Side-chain swaps in a minibinder against an Elizabethkingia DUF3127 protein

The target is a DUF3127 domain-containing protein from Elizabethkingia.

Target sequence: MELRGILLNKSEVKTFESGFSIQEFYLDCKRFNPNTGEPIENVLKFQTSRSVVLDTLSGLSKGQNVIVSFNPQGRVYDKKDGTGKGHAQNLDAWKIEIIQNNNTSGDHVGIDEDPDLPF

Starting binder sequence: SISERELEEIMEDFYEGESPPEVMDRFYRVAKRNGIFDREVYRLMKTAKRIMEEPGVSEAAIEKLLEELAALLKRKLREQS

Backbone model:
């Protein structure tokens, strides 16, 4: 699957003793109502451990326009405490392409400076 | 054993949404801590890492490899006792 979005934030890279690394990032994948033209909020969290995506993210800045290729992953599981079913979901990014004509100033909104928040 | 219980907890956390890289690191740590990180464990972990680098990764293939890794580590722990 592919989506176009604007980078809002990226986590620090977490590198494990086993040699794996993980990073999360958030894209503004805003859509528009086809009847009214009004924006529809669509902020999505992606995760990756793929070397090529981690390399691309290392050079990526807030406000850059990208195309992300990803695998949606979802699981229903039986809760450990026996209280019923749970659900887990992840967007696994395997490619990021930078859109060269990324000059839209209105889409780079002021981002909260709180380091503990993803935005 | 305590270590076998830890392996079961890791798989439960995977089913509850813990990411494959986090699960792999926890399996790695169990293997190193118990002196059971050998060539067989290394090959299985390397195969899982390779598959996780591929575009269009099969979630079923990752799950199967993690289950195989958990089973392998349990067997090696039992062989030590």
């Amino acid at each position: 699957m592919e989506l176009r979005g604007i980078l809002l934030n990226k986590s620090e890279v977490k590198t494990f003793e086993s040699g794996f690394s993980i990073q999360e990032f958030y894209l503004d994948c805003k859509r528009f109502n086809p009847n009214t033209g009004e924006p529809i909020e669509n902020v999505l969290k992606f995760q990756t451990s793929r070397s090529v995506v981690l390399d691309t993210l290392s050079g990526l800045s807030k406000g850059q326009n990208v195309i992300v290729s990803f695998n949606p992953q979802g699981r229903v599981y039986d809760k450990k405490d026996g209280t019923g079913k749970g659900h887990a979901q992840n967007l696994d990014a395997w490619k990021i392409e930078i859109i060269q004509n990324n000059n839209t100033s209105g889409d780079h909104v002021g981002i909260d400076e709180d380091p503990d928040l993803p935005f | 054993s305590i270590s076998e219980r830890e392996l079961e907890e890791i798989m439960e956390d995977f089913y509850e949404g813990e990411s494959p890289p986090e699960v792999m690191d926890r399996f790695y740590r169990v293997a190193k801590r118990n002196g059971i990180f050998d060539r067989e464990v290394y090959r299985l972990m390397k195969t899982a890492k390779r598959i996780m680098e591929e575009p269009g990764v099969s979630e079923a293939a990752i799950e199967k490899l993690l289950e195989e890794l958990a089973a392998l580590l349990k067997r090696k722990l039992r062989e030590q006792s």

All structures and effects on binding described here are computed predictions, not laboratory measurements.

The first mutant changes the binder by M52→E and E54→Y. M52 rests against target F20, and both old residues hydrogen-bond through their backbones to target R50. Predicted affinity stands far below that of the starting design, which remains the incumbent, the best design so far and the parent of each new mutant. No reliable binding pose emerges. Putting a charge against an aromatic ring may be costly, though either swap could be responsible.

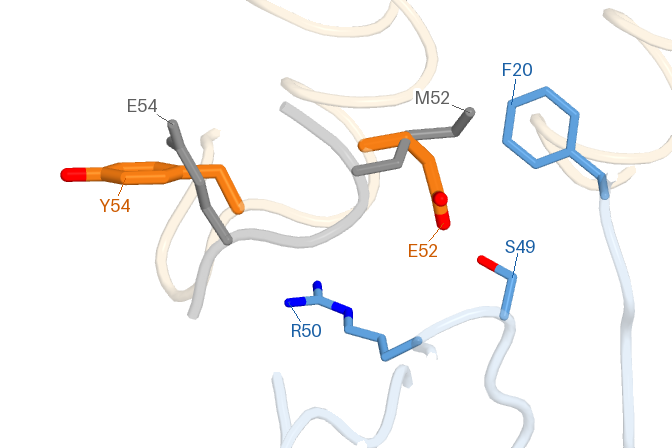
M52→E and E54→Y laid onto the earlier pose, with old side chains gray, new ones orange, and target F20, S49 and R50 blue. Dashes in these pictures mark polar contacts in a single prediction; the discussion ignores those that don't recur across predictions.

Next come E53→A and P55→V. Binder E53 leans on target R50 and hydrogen-bonds to target S51, while binder P55 touches target W94. The modelled interface is far worse than the incumbent's, with no trustworthy placement. Alanine cannot supply glutamate's hydrogen bonds, and losing proline may loosen the loop.

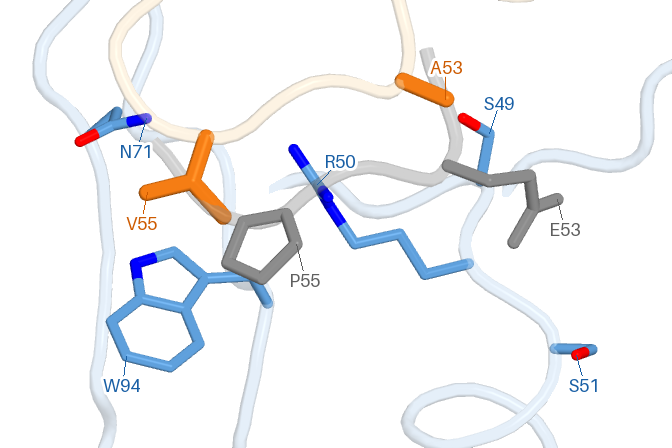
E53→A and P55→V beside target R50, S51 and W94.

M52→W enlarges the binder residue against target F20, while V57→I alters a loop residue that grazes target R50, N71 and D92. Introducing the pair is predicted to lower binding. The pose is uncertain, so crowding by the larger side chains is only a guess.

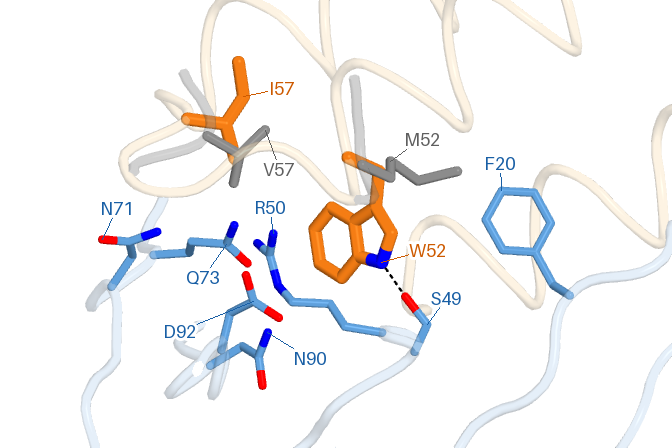
M52→W and V57→I near target F20, R50, N71 and D92.

Another mutant combines Y15→R and D25→E. Binder Y15 only skims target R75 and Y77. Binder D25, in helix 2, lies against target F16 and S18, hydrogen-bonding to the target's E17 and S18 backbone and S18 side chain. If these swaps were made, binding would be expected to improve, and both carry forward. E25 keeps those hydrogen bonds and now contacts target E17 despite their like charges, while binder P21 gains contact with target F16. R15 stays peripheral, so glutamate's longer reach is a plausible but unisolated cause.

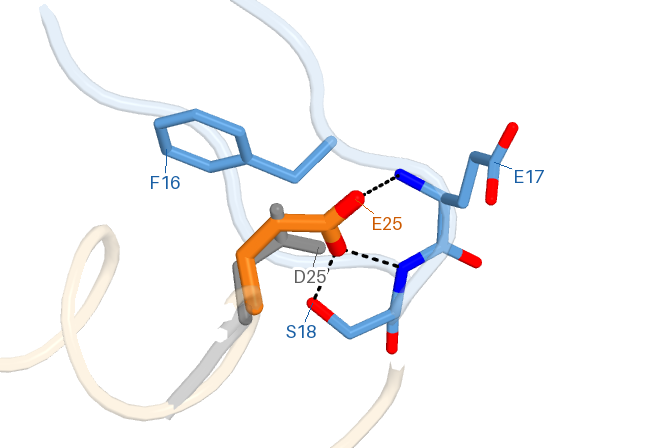
D25→E beside target F16, E17 and S18.

On this new incumbent, E16→R, E25→D and E54→Q alter the binder's contacts with target Y77 and K80, target F16 to S18, and target R50, respectively. Predicted affinity falls below the incumbent's. D25 recovers its original contacts and Q54 keeps the backbone bond, but R16 puts positive charge near target K80, whose salt bridge with binder D13 disappears. Either that disturbance or the shorter side chain at 25 could contribute.

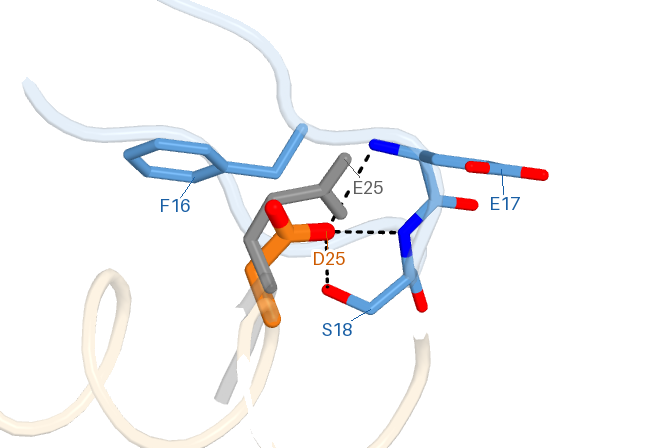
E25→D beside target F16, E17 and S18.

E12→M, E16→F and E54→P follow. Binder E12 and E16 both touch target K80, E16 also meets target Y77, and the binder's E54 backbone bonds to target R50. The computed interface is much worse than the incumbent's and has no dependable pose. Removing two acids near a lysine may hurt, as may proline's restriction of the backbone.

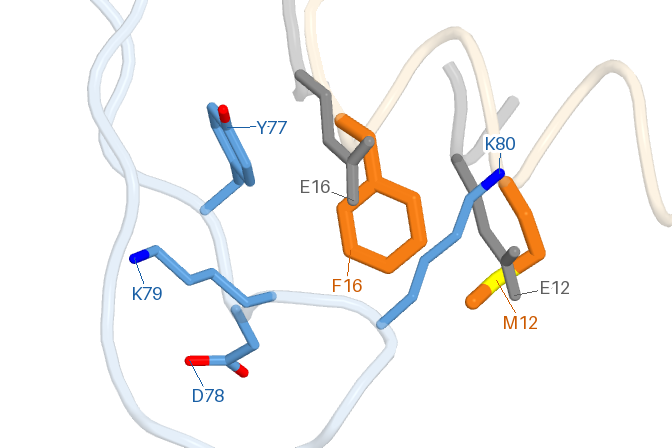
E16→F and E12→M near target Y77, D78, K79 and K80.

E12→N and E16→I revisit those helix 1 positions, joined by K49→E. Binder K49 lies on target F20 and hydrogen-bonds to the backbone of target G19. Introducing all three is predicted to lower binding sharply, leaving the binder's position unresolved. Two acids again vanish near target K80, and glutamate may be a poor neighbor for the aromatic ring.

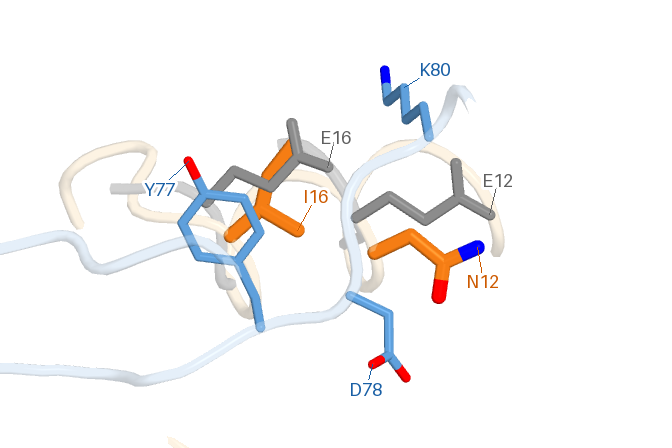
E16→I and E12→N near target Y77, D78 and K80.

The next pair is D13→N and E53→Y. Binder D13 forms a salt bridge with target K80, and binder E53 engages target R50 and S51. With these swaps, modelled binding would be severely compromised. No convincing complex forms, perhaps because asparagine lacks the charge and tyrosine cannot reproduce glutamate's hydrogen-bond geometry.

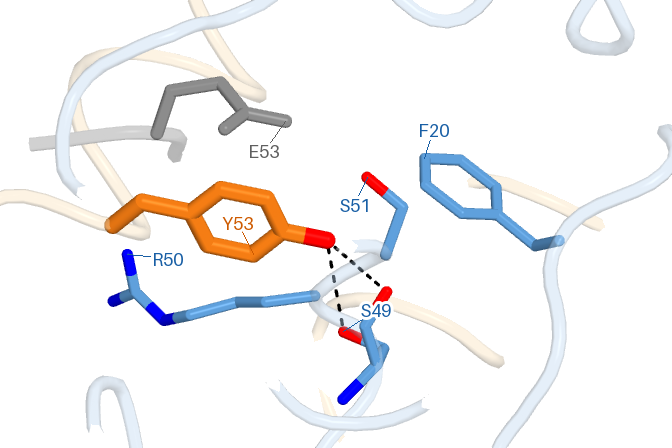
E53→Y near target F20, S49, R50 and S51.

R15→I, M24→V and E53→I replace binder residues that respectively skim target R75 and Y77, rest on target F20, and hold target R50 and S51. Expected affinity stands far below the incumbent's, without a credible pose. All three newcomers branch close to the backbone, which helices tend to dislike, and isoleucine offers no side-chain hydrogen bond at 53.

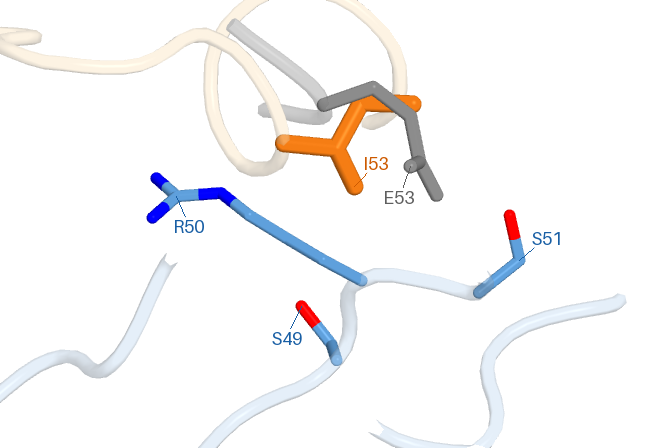
E53→I beside target S49, R50 and S51.

R15→F changes that peripheral binder position again, while K49→L replaces the lysine contacting target G19 and F20. The predicted interface is worse than the incumbent's. F15 remains marginal, and L49 keeps the ring contact but loses the hydrogen bond. That bond need not be the cause, since leucine's shape or the change at 15 could matter instead.

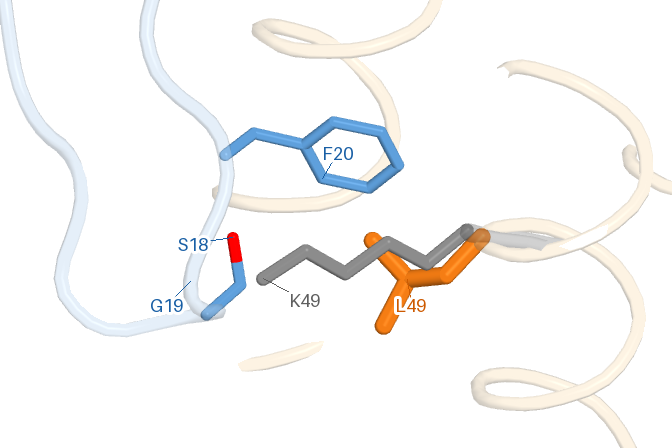
K49→L beside target S18, G19 and F20.

S19→P and R29→Q come next. Binder S19, in a loop, just brushes target I22 and Q47, and binder R29 has no steady partner on the target. Introducing them is predicted to raise binding greatly, and this mutant becomes the incumbent. P19 now nestles against target I22 and Q47, while Q29 hydrogen-bonds to target E17, which loses its packing with binder E25. Proline may stiffen the loop while adding nonpolar contact, though credit cannot be divided between the swaps.

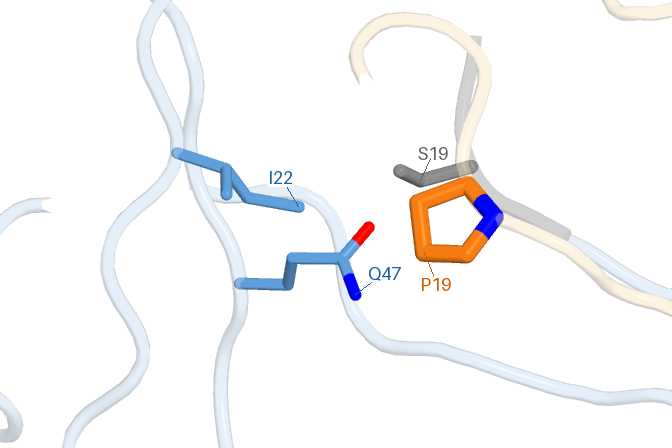
S19→P beside target I22 and Q47.

E54→R and E59→Q replace two binder acids. E54 bonds through its backbone to target R50, while E59 touches target Q73 and forms a salt bridge with target R75. If both swaps were made, predicted binding would be about the same, so the incumbent stays. R54 retains the backbone bond, Q59 hydrogen-bonds to target Q73, and binder E63 takes over the salt bridge, which may compensate.

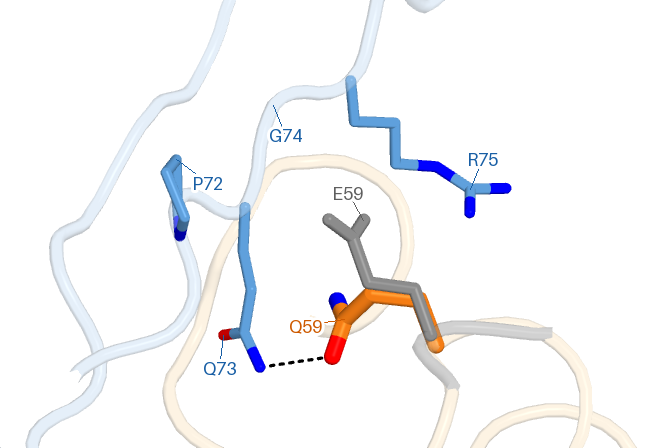
E59→Q beside target Q73 and R75.

Q29→H and E59→W alter the binder's hydrogen bond to target E17 and its contacts with target Q73 and R75. Computed affinity drops far below the incumbent's. H29 scarcely reaches its partner. W59 lies against both of its neighbors, but binder F14 loses packing with target R75, binder K32 its salt bridge with target E17, and binder P55 its backbone bond to target N71. Such scattered losses suggest that bulkier rings shift the binder.

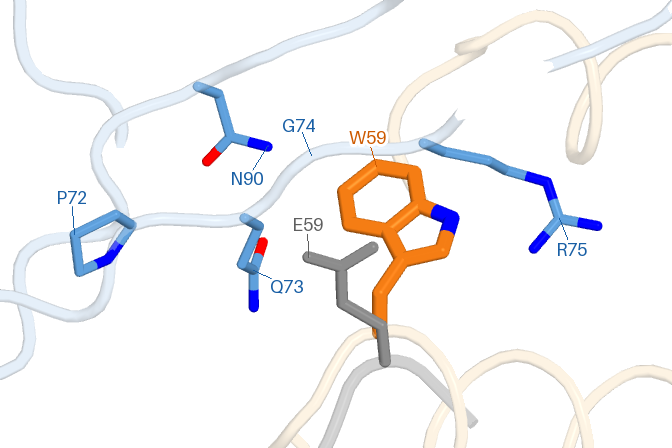
E59→W near target Q73, R75 and N90.

Another mutant carries D13→N, P55→E and E59→Q. The old binder residues contact target K80, target N71 and W94, and target Q73 and R75, respectively. The modelled interface is far poorer than the incumbent's. N13 and Q59 hardly touch the target, E55 retains only the tryptophan contact, and binder E53 loses its bond to the backbone of target S51. Since Q59 was tolerated earlier, suspicion falls on the lost proline or the lost charge at 13.

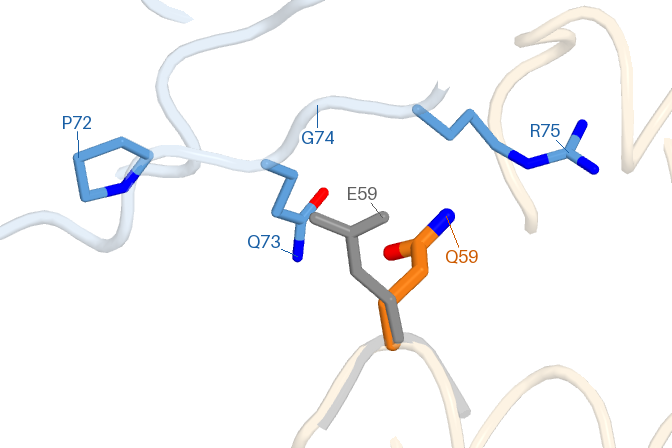
E59→Q near target P72, Q73, G74 and R75.

F14→E and M24→Q make two nonpolar binder residues polar. F14 rests on target R75 and bonds to it through the backbone, while M24 meets target F20. Introducing both is expected to lower binding steeply. No reliable pose remains, plausibly because these sites need nonpolar surface, even beside an arginine.

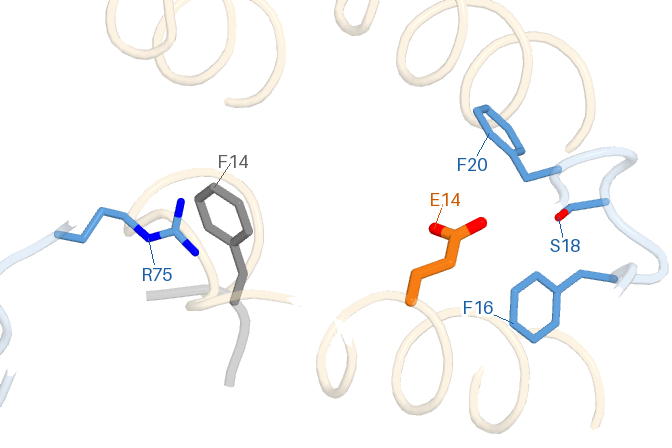
F14→E laid onto the earlier pose, with target F16, S18, F20 and R75.

E16→R, K49→A and E59→L replace three charged binder residues. E16 touches target Y77 and now forms a salt bridge with target K80, K49 contacts target G19 and F20, and E59 engages target Q73 and R75. If these swaps were made, binding is predicted to improve, and all three are kept. Both acids' salt bridges and the lysine's hydrogen bond go, but every position keeps its packing. L59 lies against target Q73 and R75, and binder P21 and E25 gain contact with target S49 and E17, respectively. A better nonpolar fit may outweigh the losses. R16 sits near a like charge and also appeared in a losing mutant, so it may be merely tolerated.

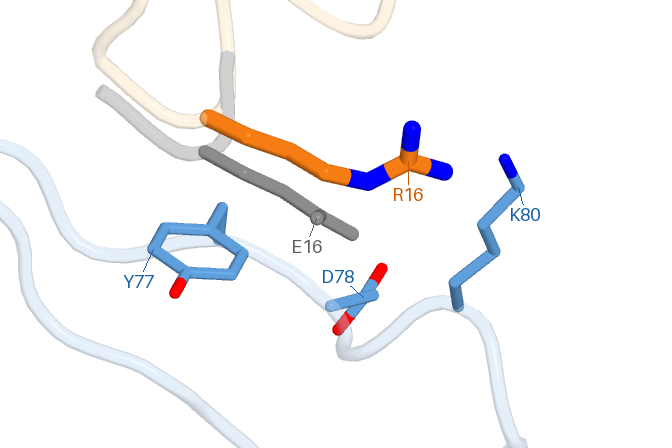
E16→R beside target Y77, D78 and K80.

This mutant is the overall best, with a confident pose and far better predicted binding than the start. It carries Y15→R, E16→R, S19→P, D25→E, R29→Q, K49→A and E59→L.

Final binder sequence: SISERELEEIMEDFRRGEPPPEVMERFYQVAKRNGIFDREVYRLMKTAARIMEEPGVSLAAIEKLLEELAALLKRKLREQS

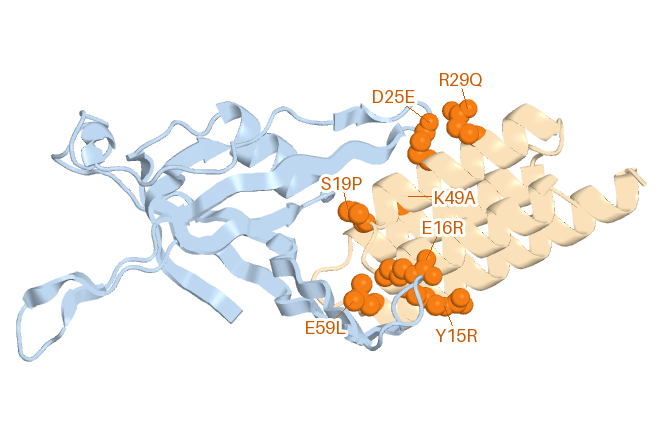
The final complex, with the target pale blue, the binder pale orange and changed side chains as orange spheres.

The predictions favor nonpolar binder residues at several patches: M24 and M52, with a small A49, around target F20; P19 and P21 on target I22; P55 on target W94; and F14 and L59 along target R75. They favor polar partners for target E17 and S18, supplied by binder E25, Q29 and K32, and glutamate at binder position 53 for target S51. Salt bridges from binder positions 16 and 59 appear dispensable. Because swaps always came in groups, individual preferences remain inferences, but the predictions argue against replacing binder D13, E53 or P55, making positions 14, 24 or 52 polar, or putting tryptophan at 52 or 59.